Side-chain swaps in a minibinder against a Streptomyces pyridoxamine 5'-phosphate oxidase family protein

The target is a pyridoxamine 5'-phosphate oxidase family protein from Streptomyces.

Target sequence: MLTNDGFRSLDRPECLRLLAEVPVGRVVYTRQALPAVLPVNFALDPDSSVLLRTSAGSDLVRAVDGVVVAFEADAFDARSRSGWSVVVTGQARVVTDPAEHERLLRTGPHSWMPIRDDVFIRIESAMVTGRELVDLRTTAG

Starting minibinder sequence: MKTREELIEEAYEEFSKSFNEWLAKLKANHSEEEVKEIIGGPLFSPSDLFDLMFIIYAANVLRKAS

The predicted pose of the binder on its target:
């Protein structure tokens, strides 16, 4: 059902399906009161957690363990003026279990750039919200 | 000892100042297109970003105080 600004609210299954369609999103967090936004490669775990891959030296490793953060991913087609945005909010944890770390090296998320000292961060999908701008060319059918 | 309401009010004031300074610096150091890519593209306004970040910041402040 459309909102009064032309966006359709998405339920959790729709949001999770859309997140699976893109390989990059952005982590939204704060260091004390200082805003931070960082683009990251990600994947969804079977339990719907957001899995990030980064280097041991990244700000994320130092800043987010045990902290509530958000993750946002989107897609937009300028030609059709349609797209979606999904936000996942939850507690982030650095993956420290060696067996889980090794599994994630096999399954992803994958990085387009070499990462020498891989660290994985798991964001609990405690709250998932999303909205979609509907492609007007498809709503007539 | 501060109340929950006082903690939230202080968090809003502190974060509003910090966010505005951060956004101004971001816009001063990046192209318009780069800013859109950082913030979240055409579907996610600076106001949307503020709201999301404040909720996160306030949640962490309240968790630390509890």
């Amino acid at each position: 059902m459309l909102t009064n600004d032309g966006f359709r609210s998405l339920d959790r299954p729709e949001c999770l399906r859309l997140l699976a369609e893109v390989p990059v999103g952005r982590v939204v967090y704060t260091r004390q009161a200082l805003p931070a936004v960082l683009p990251v490669n990600f994947a969804l775990d079977p339990d719907s957690s957001v899995l990030l891959r980064t280097s041991a030296g990244s700000d994320l490793v130092r800043a987010v363990d045990g902290v509530v953060v958000a993750f946002e991913a989107d897609a937009f087609d300028a030609r059709s003026r349609s797209g979606w945005s999904v936000v996942v909010t939850g507690q982030a944890r650095v993956v420290t279990d060696p067996a889980e770390h090794e599994r994630l090296l096999r399954t992803g998320p994958h990085s387009w750039m070499p990462i020498r000292d891989d660290v994985f961060i798991r964001i609990e999908s405690a709250m998932v919200t999303g909205r979609e701008l509907v492609d007007l060319r498809t709503t007539a059918g | 000892m501060k109340t929950r309401e006082e903690l939230i009010e202080e968090a809003y004031e502190e974060f509003s100042k910090s966010f505005n300074e951060w956004l101004a610096k971001l816009k001063a150091n990046h192209s318009e297109e780069e800013v859109k890519e950082i913030i979240g593209g055409p579907l996610f306004s600076p106001s949307d970003l503020f709201d999301l970040m404040f909720i996160i910041y306030a949640a962490n402040v309240l968790r630390k105080a509890s």

Every structure and every change in binding described here is a computed prediction, not a measurement.

The first variant changes binder serine 18 to leucine. This serine, in helix 1, rests against target Ala33 and hydrogen-bonds to its backbone. The variant shows greatly reduced predicted binding, and the starting design remains the current lead. No reliable bound arrangement emerges. Leucine has no hydroxyl to make the hydrogen bond, and its bulk may also crowd the target loop.

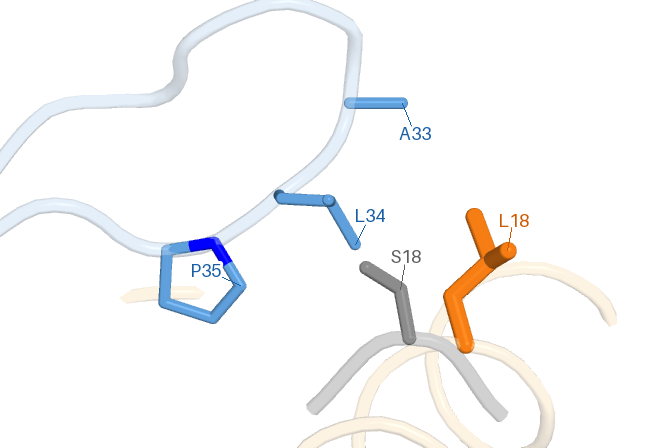
Serine 18 to leucine beside target Ala33, Leu34 and Pro35, with the old side chain gray, the new one orange and the target's residues blue. Each close-up shows one of several predicted models, with close polar atoms joined by dashes; the description keeps to bonds found in a majority of the models.

Two swaps in binder helix 3 come together: isoleucine 55 to tyrosine and arginine 63 to tyrosine. Ile55 has no consistent partner, while Arg63 hydrogen-bonds to the backbone of target Gly66 and lies against Val68. In the model, this variant should bind more tightly than the starting design, and it becomes the current lead. Tyr55 reaches target Thr89 and Met127, whereas Tyr63 gives up the arginine's contacts and only grazes Gln91. The surface newly covered by Tyr55 is a plausible source of the gain, but neither swap is tested alone.

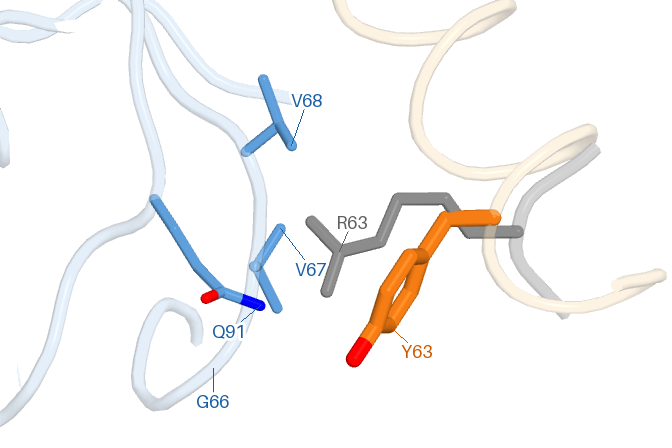
Arginine 63 to tyrosine, with target Gly66, Val67, Val68 and Gln91.

In the binder loop between helices 2 and 3, glycine 40 changes to asparagine. The glycine sits at the edge of contact with target Arg26 and Asp74. Predicted binding deteriorates sharply, and the swap is dropped. The model cannot place the variant with confidence. Glycine needs little room and permits backbone angles that other residues resist, and the loop may depend on either property.

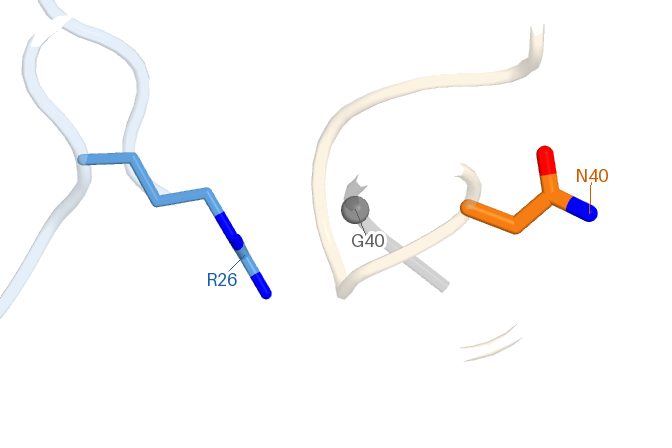
Glycine 40 to asparagine, laid onto the earlier design's pose near target Arg26.

The next variant pairs phenylalanine 44 to methionine with asparagine 60 to aspartate. In the current lead, loop residue Phe44 lies against target Glu72, and Asn60 of helix 3 touches target Val68 and hydrogen-bonds to its backbone. The variant shows much weaker computed binding and is set aside. Its position on the target is uncertain. Methionine lacks the flat ring, and aspartate replaces a hydrogen-bond donor with a negative charge, so either swap could be responsible.

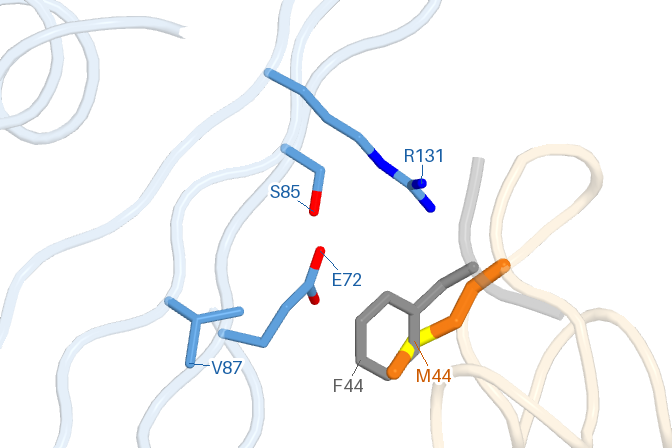
Phenylalanine 44 to methionine, overlaid on the earlier design's pose with target Glu72, Ser85, Val87 and Arg131.

Binder methionine 53 to phenylalanine alters a helix 3 residue that nestles against target Val28, Pro35 and Ala36. By prediction, this variant should bind far less tightly than the current lead, which keeps its methionine. No well-defined complex is obtained. Both side chains are hydrophobic, so shape is the likely difficulty: methionine can bend to fit a space that a rigid ring cannot.

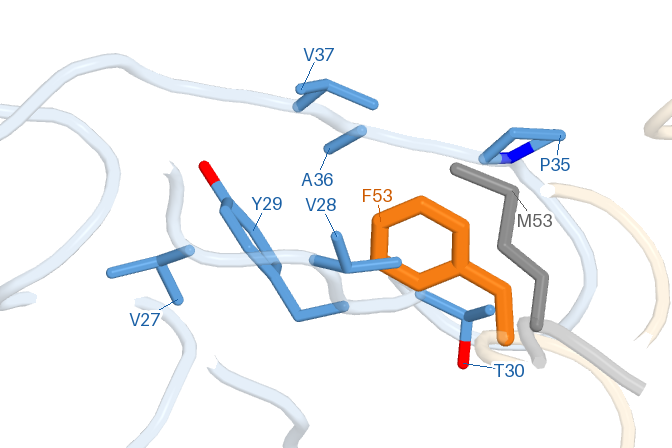
Methionine 53 to phenylalanine, superimposed on the earlier design's pose among target Val28, Thr30, Pro35, Ala36 and Val37.

Aspartate 48 to threonine changes the binder residue in helix 3 that forms a salt bridge with target Arg131. Modelled binding falls steeply, and the aspartate stays. Thr48 makes only glancing contact with the arginine, while binder Phe44 picks up a contact with target Arg26. A neutral hydroxyl cannot replace the charge pairing, and the added contact apparently does not compensate.

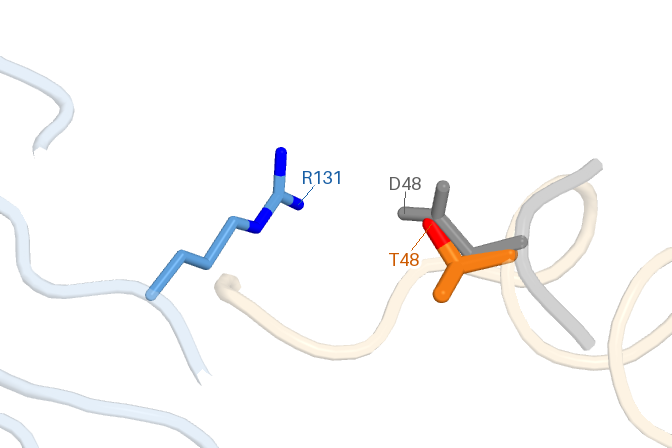
Aspartate 48 to threonine, facing target Arg131.

Back in binder helix 1, phenylalanine 15 changes to tryptophan. The phenyl ring lies across target Thr30, Ala33 and Pro35. The variant shows a large drop in predicted binding and is not kept. The model finds no dependable way to seat it, perhaps because the larger indole ring does not fit between the helix and the target.

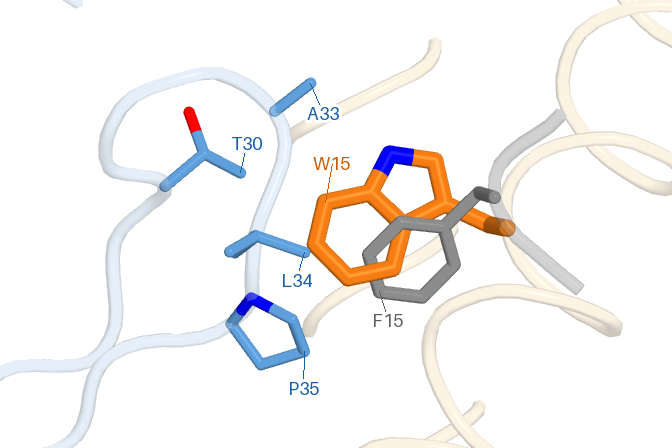
Phenylalanine 15 to tryptophan, with target Thr30, Ala33, Leu34 and Pro35.

Next door, binder glutamate 14 changes to leucine. The glutamate leans on target Ala33. This variant is expected to bind much less tightly than the current lead, so it is discarded. Its bound geometry is unresolved. The loss of one modest contact does not explain so large an effect.

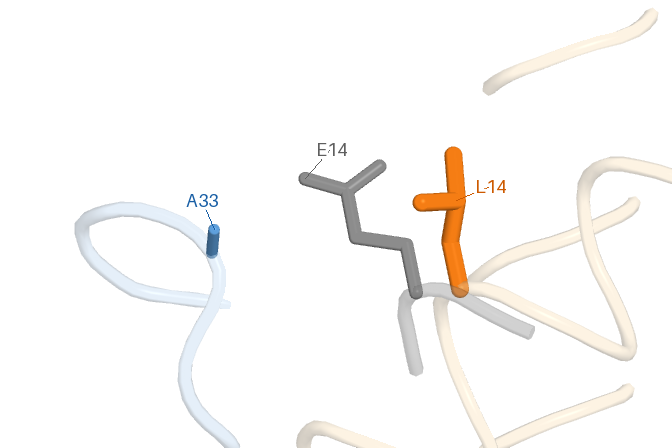
Glutamate 14 to leucine, next to target Ala33.

Phenylalanine 44 to tyrosine adds a hydroxyl to the binder ring that rests on target Glu72. Predicted binding deteriorates, and Phe44 is retained. The tyrosine still lies against Glu72, but binder Leu49 loses its contact with target Val28. Making room for the hydroxyl may shift the neighboring hydrophobic packing.

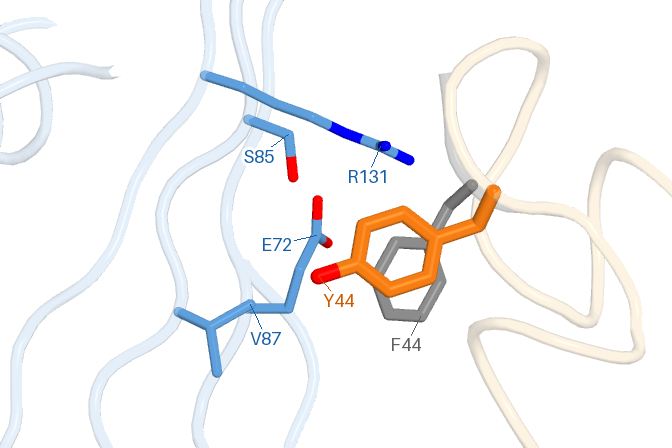
Phenylalanine 44 to tyrosine, with target Glu72, Ser85, Val87 and Arg131.

Leucine 43 to tyrosine concerns a binder loop residue that sits among target Phe7, Phe76, Gly83, Trp84 and Leu133, its backbone hydrogen-bonded to Arg131. The variant shows far poorer binding in the model and goes no further. No trustworthy placement is found. This largely hydrophobic pocket seems well matched to leucine, and a longer ring with a polar tip probably fits it badly.

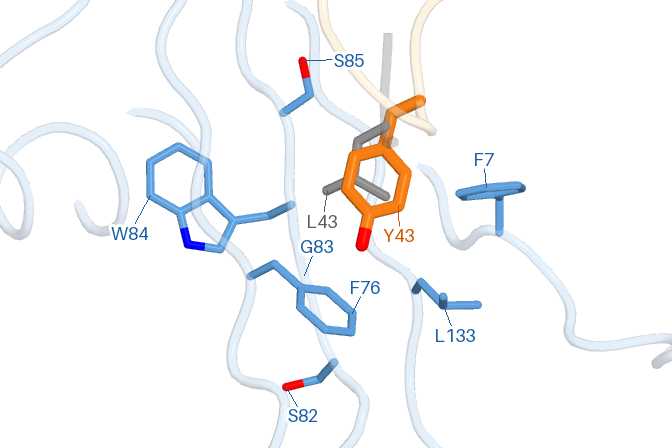
Leucine 43 to tyrosine, among target Phe7, Phe76, Gly83, Trp84 and Leu133.

In binder helix 3, isoleucine 56 changes to serine. The isoleucine covers target Val28, Tyr29, Val68 and Val69. According to the calculation, the variant should bind far less tightly than the current lead, which stands. The complex is poorly defined. A small polar side chain would leave this nonpolar stretch of the target's strands uncovered.

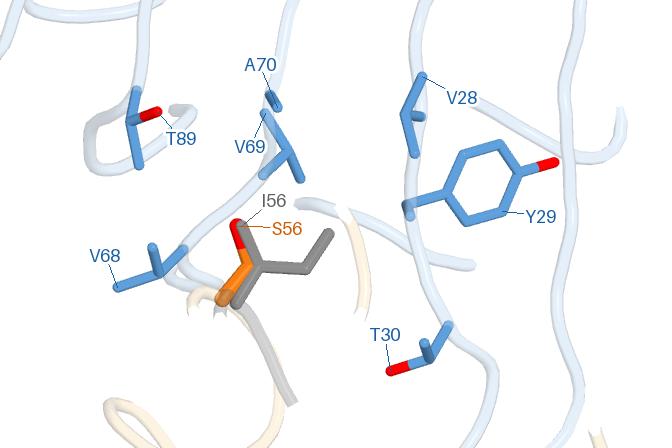
Isoleucine 56 to serine, laid onto the earlier design's pose with target Val28, Tyr29, Val68, Val69 and Ala70.

Another variant combines leucine 43 to glutamate with aspartate 48 to glutamate. Binder Leu43 fills the pocket around target Phe76 and Trp84, and Asp48 pairs with target Arg131. Computed binding deteriorates severely, and neither swap is kept. The model settles on no convincing arrangement. Burying a carboxylate in a hydrophobic pocket is probably costly, though the longer acid at position 48 could also misalign the salt bridge, and the effects cannot be separated.

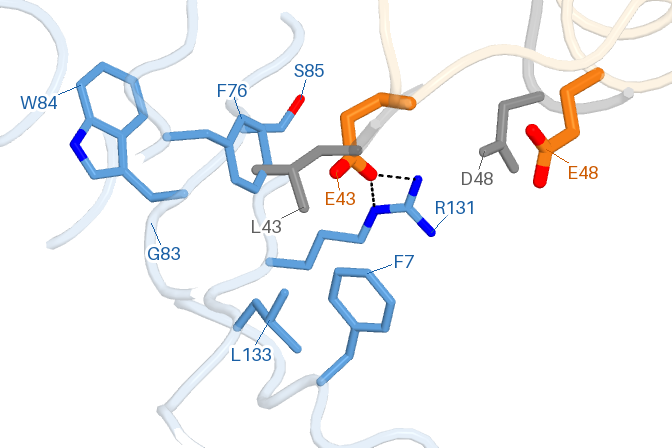
Leucine 43 to glutamate and aspartate 48 to glutamate, with target Phe7, Phe76, Trp84, Arg131 and Leu133.

Leucine 52 to lysine and isoleucine 56 to methionine are made together, a turn apart on binder helix 3. Leu52 contacts target Val28, Ala70 and Val87, and Ile56 covers the adjoining patch around Val68 and Val69. The variant shows strongly reduced predicted binding and is left behind. It cannot be positioned reliably. A lysine charge on this nonpolar surface is a likely liability, but the more flexible methionine may contribute too.

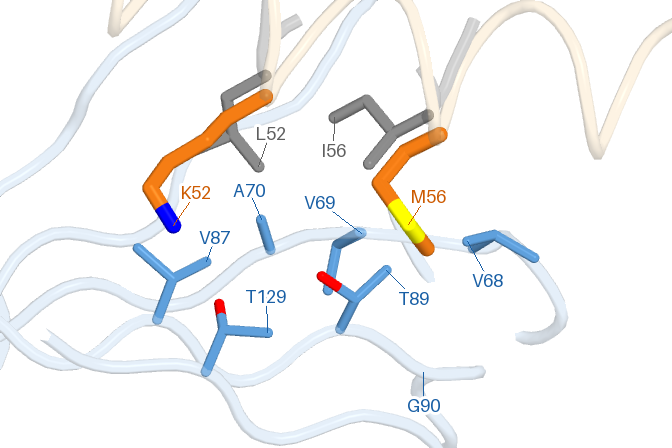
Isoleucine 56 to methionine and leucine 52 to lysine, overlaid on the earlier design's pose with target Val68, Val69, Ala70, Val87 and Thr89.

Farther along binder helix 3, alanine 59 changes to glutamate. The alanine just brushes target Val68. The variant should, by prediction, bind about as well as the current lead, which is left unchanged. Glu59 also makes only faint contact with Val68. The position is probably open enough for the charge to remain in water, with little gained or lost.

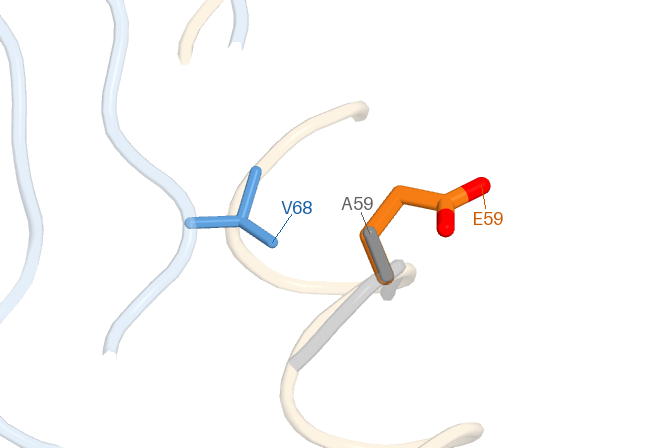
Alanine 59 to glutamate, near target Val68.

Binder isoleucine 56 to leucine moves a branch in the side chain that covers target Val28, Tyr29, Val68 and Val69. Modelled binding remains comparable, and the current lead keeps isoleucine. Leu56 holds on to the valines but not Tyr29. Elsewhere, binder Ser18 no longer presses against target Ala33, and Tyr55 loses Thr89 and Met127. Hydrophobic bulk over the valines seems to be the main requirement here. That these other losses cost so little also cautions against crediting the earlier gain to Tyr55 alone.

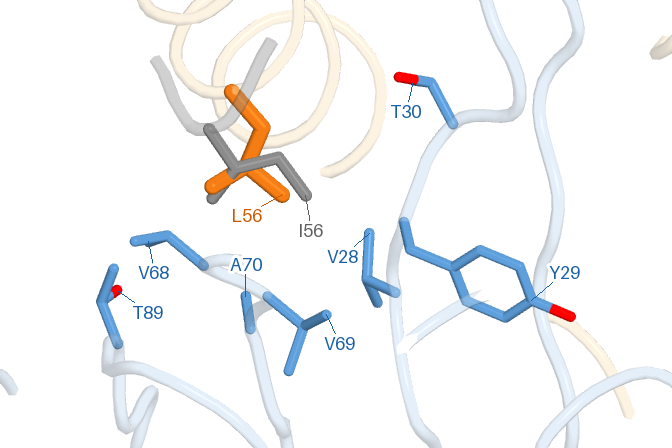
Isoleucine 56 to leucine, with target Val28, Tyr29, Val68, Val69 and Thr89.

Phenylalanine 15 to leucine replaces the helix 1 ring that spans target Thr30, Ala33 and Pro35. The variant shows improved predicted binding and becomes the current lead, with both earlier tyrosines retained. Leu15 only skims the same target residues, and binder Glu14 and Ser18 lose their close packing with Ala33. The contacts therefore do not explain the gain. Together with the tryptophan result, it suggests that space is limited and a smaller side chain lets the binder settle more easily.

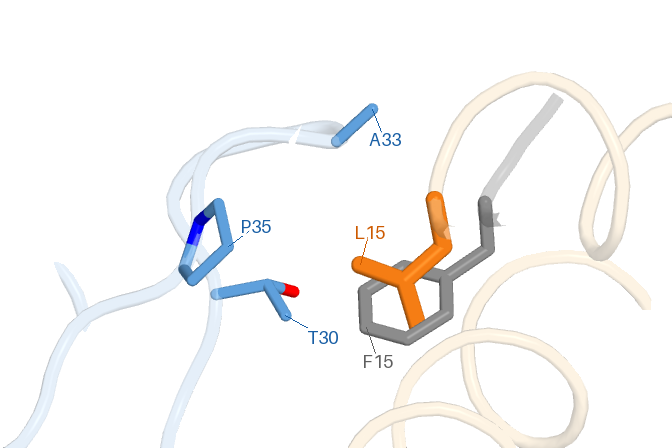
Phenylalanine 15 to leucine, with target Thr30, Ala33 and Pro35.

Binder alanine 59 changes to valine. In the current lead, this alanine makes no sustained contact with the target. The variant is expected to bind more tightly, and it takes over as the current lead. Val59 now sits against target Val68. Its branched, nonpolar side chain probably closes a gap that alanine is too short to span and glutamate is poorly suited to fill.

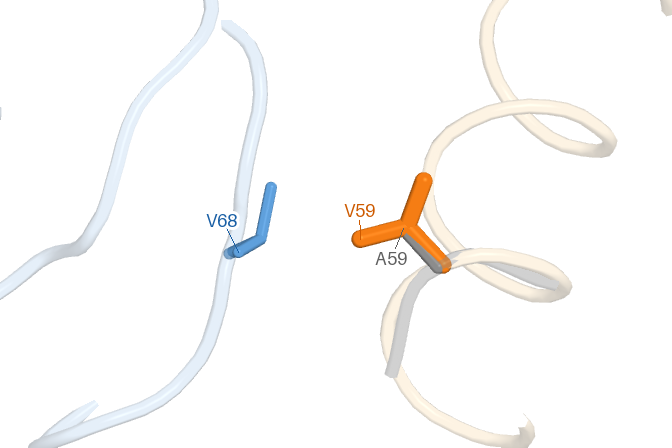
Alanine 59 to valine, beside target Val68.

Glycine 40 to tryptophan puts a large ring in the binder loop where it passes lightly by target Arg26 and Asp74. Predicted binding deteriorates greatly, and the glycine is kept. Trp40 hardly engages Arg26, and neighboring binder Gly41 loses its backbone hydrogen bond to target Asp74, although binder Glu14 regains contact with Ala33. As with asparagine, adding a side chain here seems to disturb the loop.

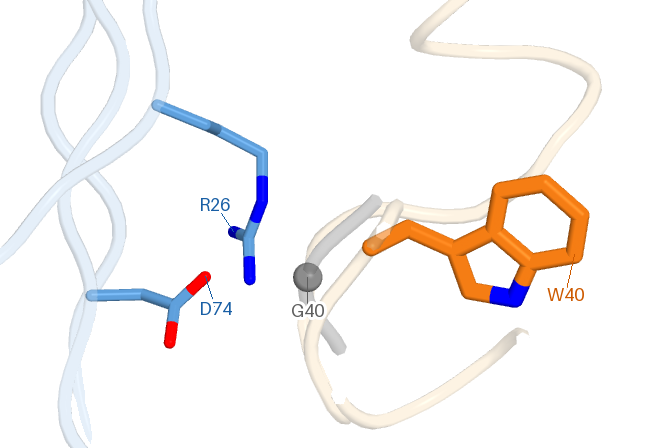
Glycine 40 to tryptophan, with target Arg26 and Asp74.

Phenylalanine 19 to alanine is combined with isoleucine 39 to tyrosine. Phe19, in binder helix 1, rests on target Pro35, while Ile39, in helix 2, has only slight contact with target Arg26 and Val37. The variant shows much lower computed binding, and the current lead stands. No credible complex is predicted. Removing the ring from Pro35 and adding bulk at position 39 could each upset the interface or the binder's own packing.

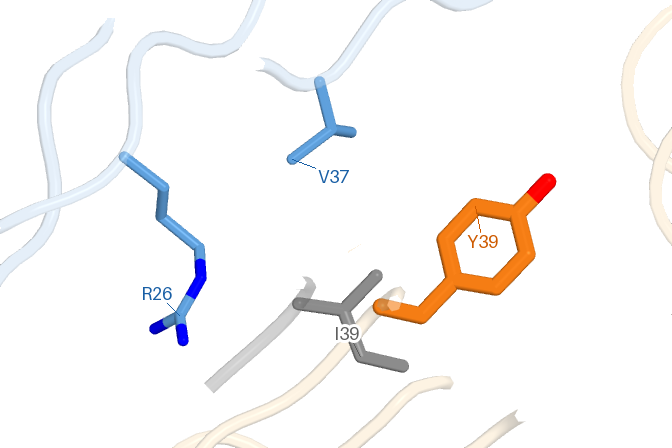
Isoleucine 39 to tyrosine, with target Arg26 and Val37.

The best design overall carries phenylalanine 15 to leucine, isoleucine 55 to tyrosine, alanine 59 to valine and arginine 63 to tyrosine. It is predicted to bind far better than the starting design, and its interface is modelled with confidence.

Final minibinder sequence: MKTREELIEEAYEELSKSFNEWLAKLKANHSEEEVKEIIGGPLFSPSDLFDLMFYIYAVNVLYKAS

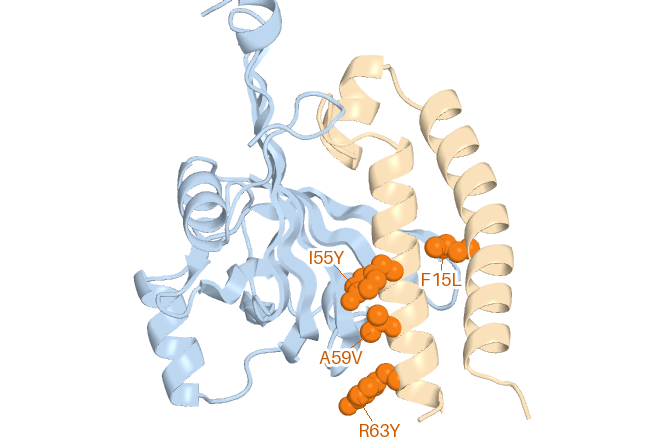
The whole final complex, with the target pale blue, the binder pale orange and the side chains that differ from the start as orange spheres.

For this target, the predictions favor a closely fitted hydrophobic face on binder helix 3. Leu49, Leu52, Met53 and Ile56 gather around target Val28, with methionine preferred to phenylalanine at 53 and either isoleucine or leucine serving at 56. Val59 extends this face to target Val68, and Tyr55 reaches Thr89 and Met127, though its benefit is seen only together with Tyr63. In the binder loop, the predictions favor glycine at 40, leucine at 43 for the pocket around target Phe76 and Trp84, and phenylalanine over tyrosine at 44. In helix 1, Phe19 and Trp22 cover target Pro35, while position 15 does better with leucine than with either ring tried.

The favored polar partners are binder Asp48 for target Arg131 and Ser18 for the backbone of target Ala33. The best design also keeps the bond from Asn60 to the backbone of target Val68, and backbone bonds from the end of helix 2 and the loop to target Arg26, Asp74 and Arg131. The predictions argue against larger rings at binder positions 15, 43 and 53, leucine at 14 or 18, a side chain at 40, loss of the charge at 48, and polar or charged groups on the hydrophobic patches.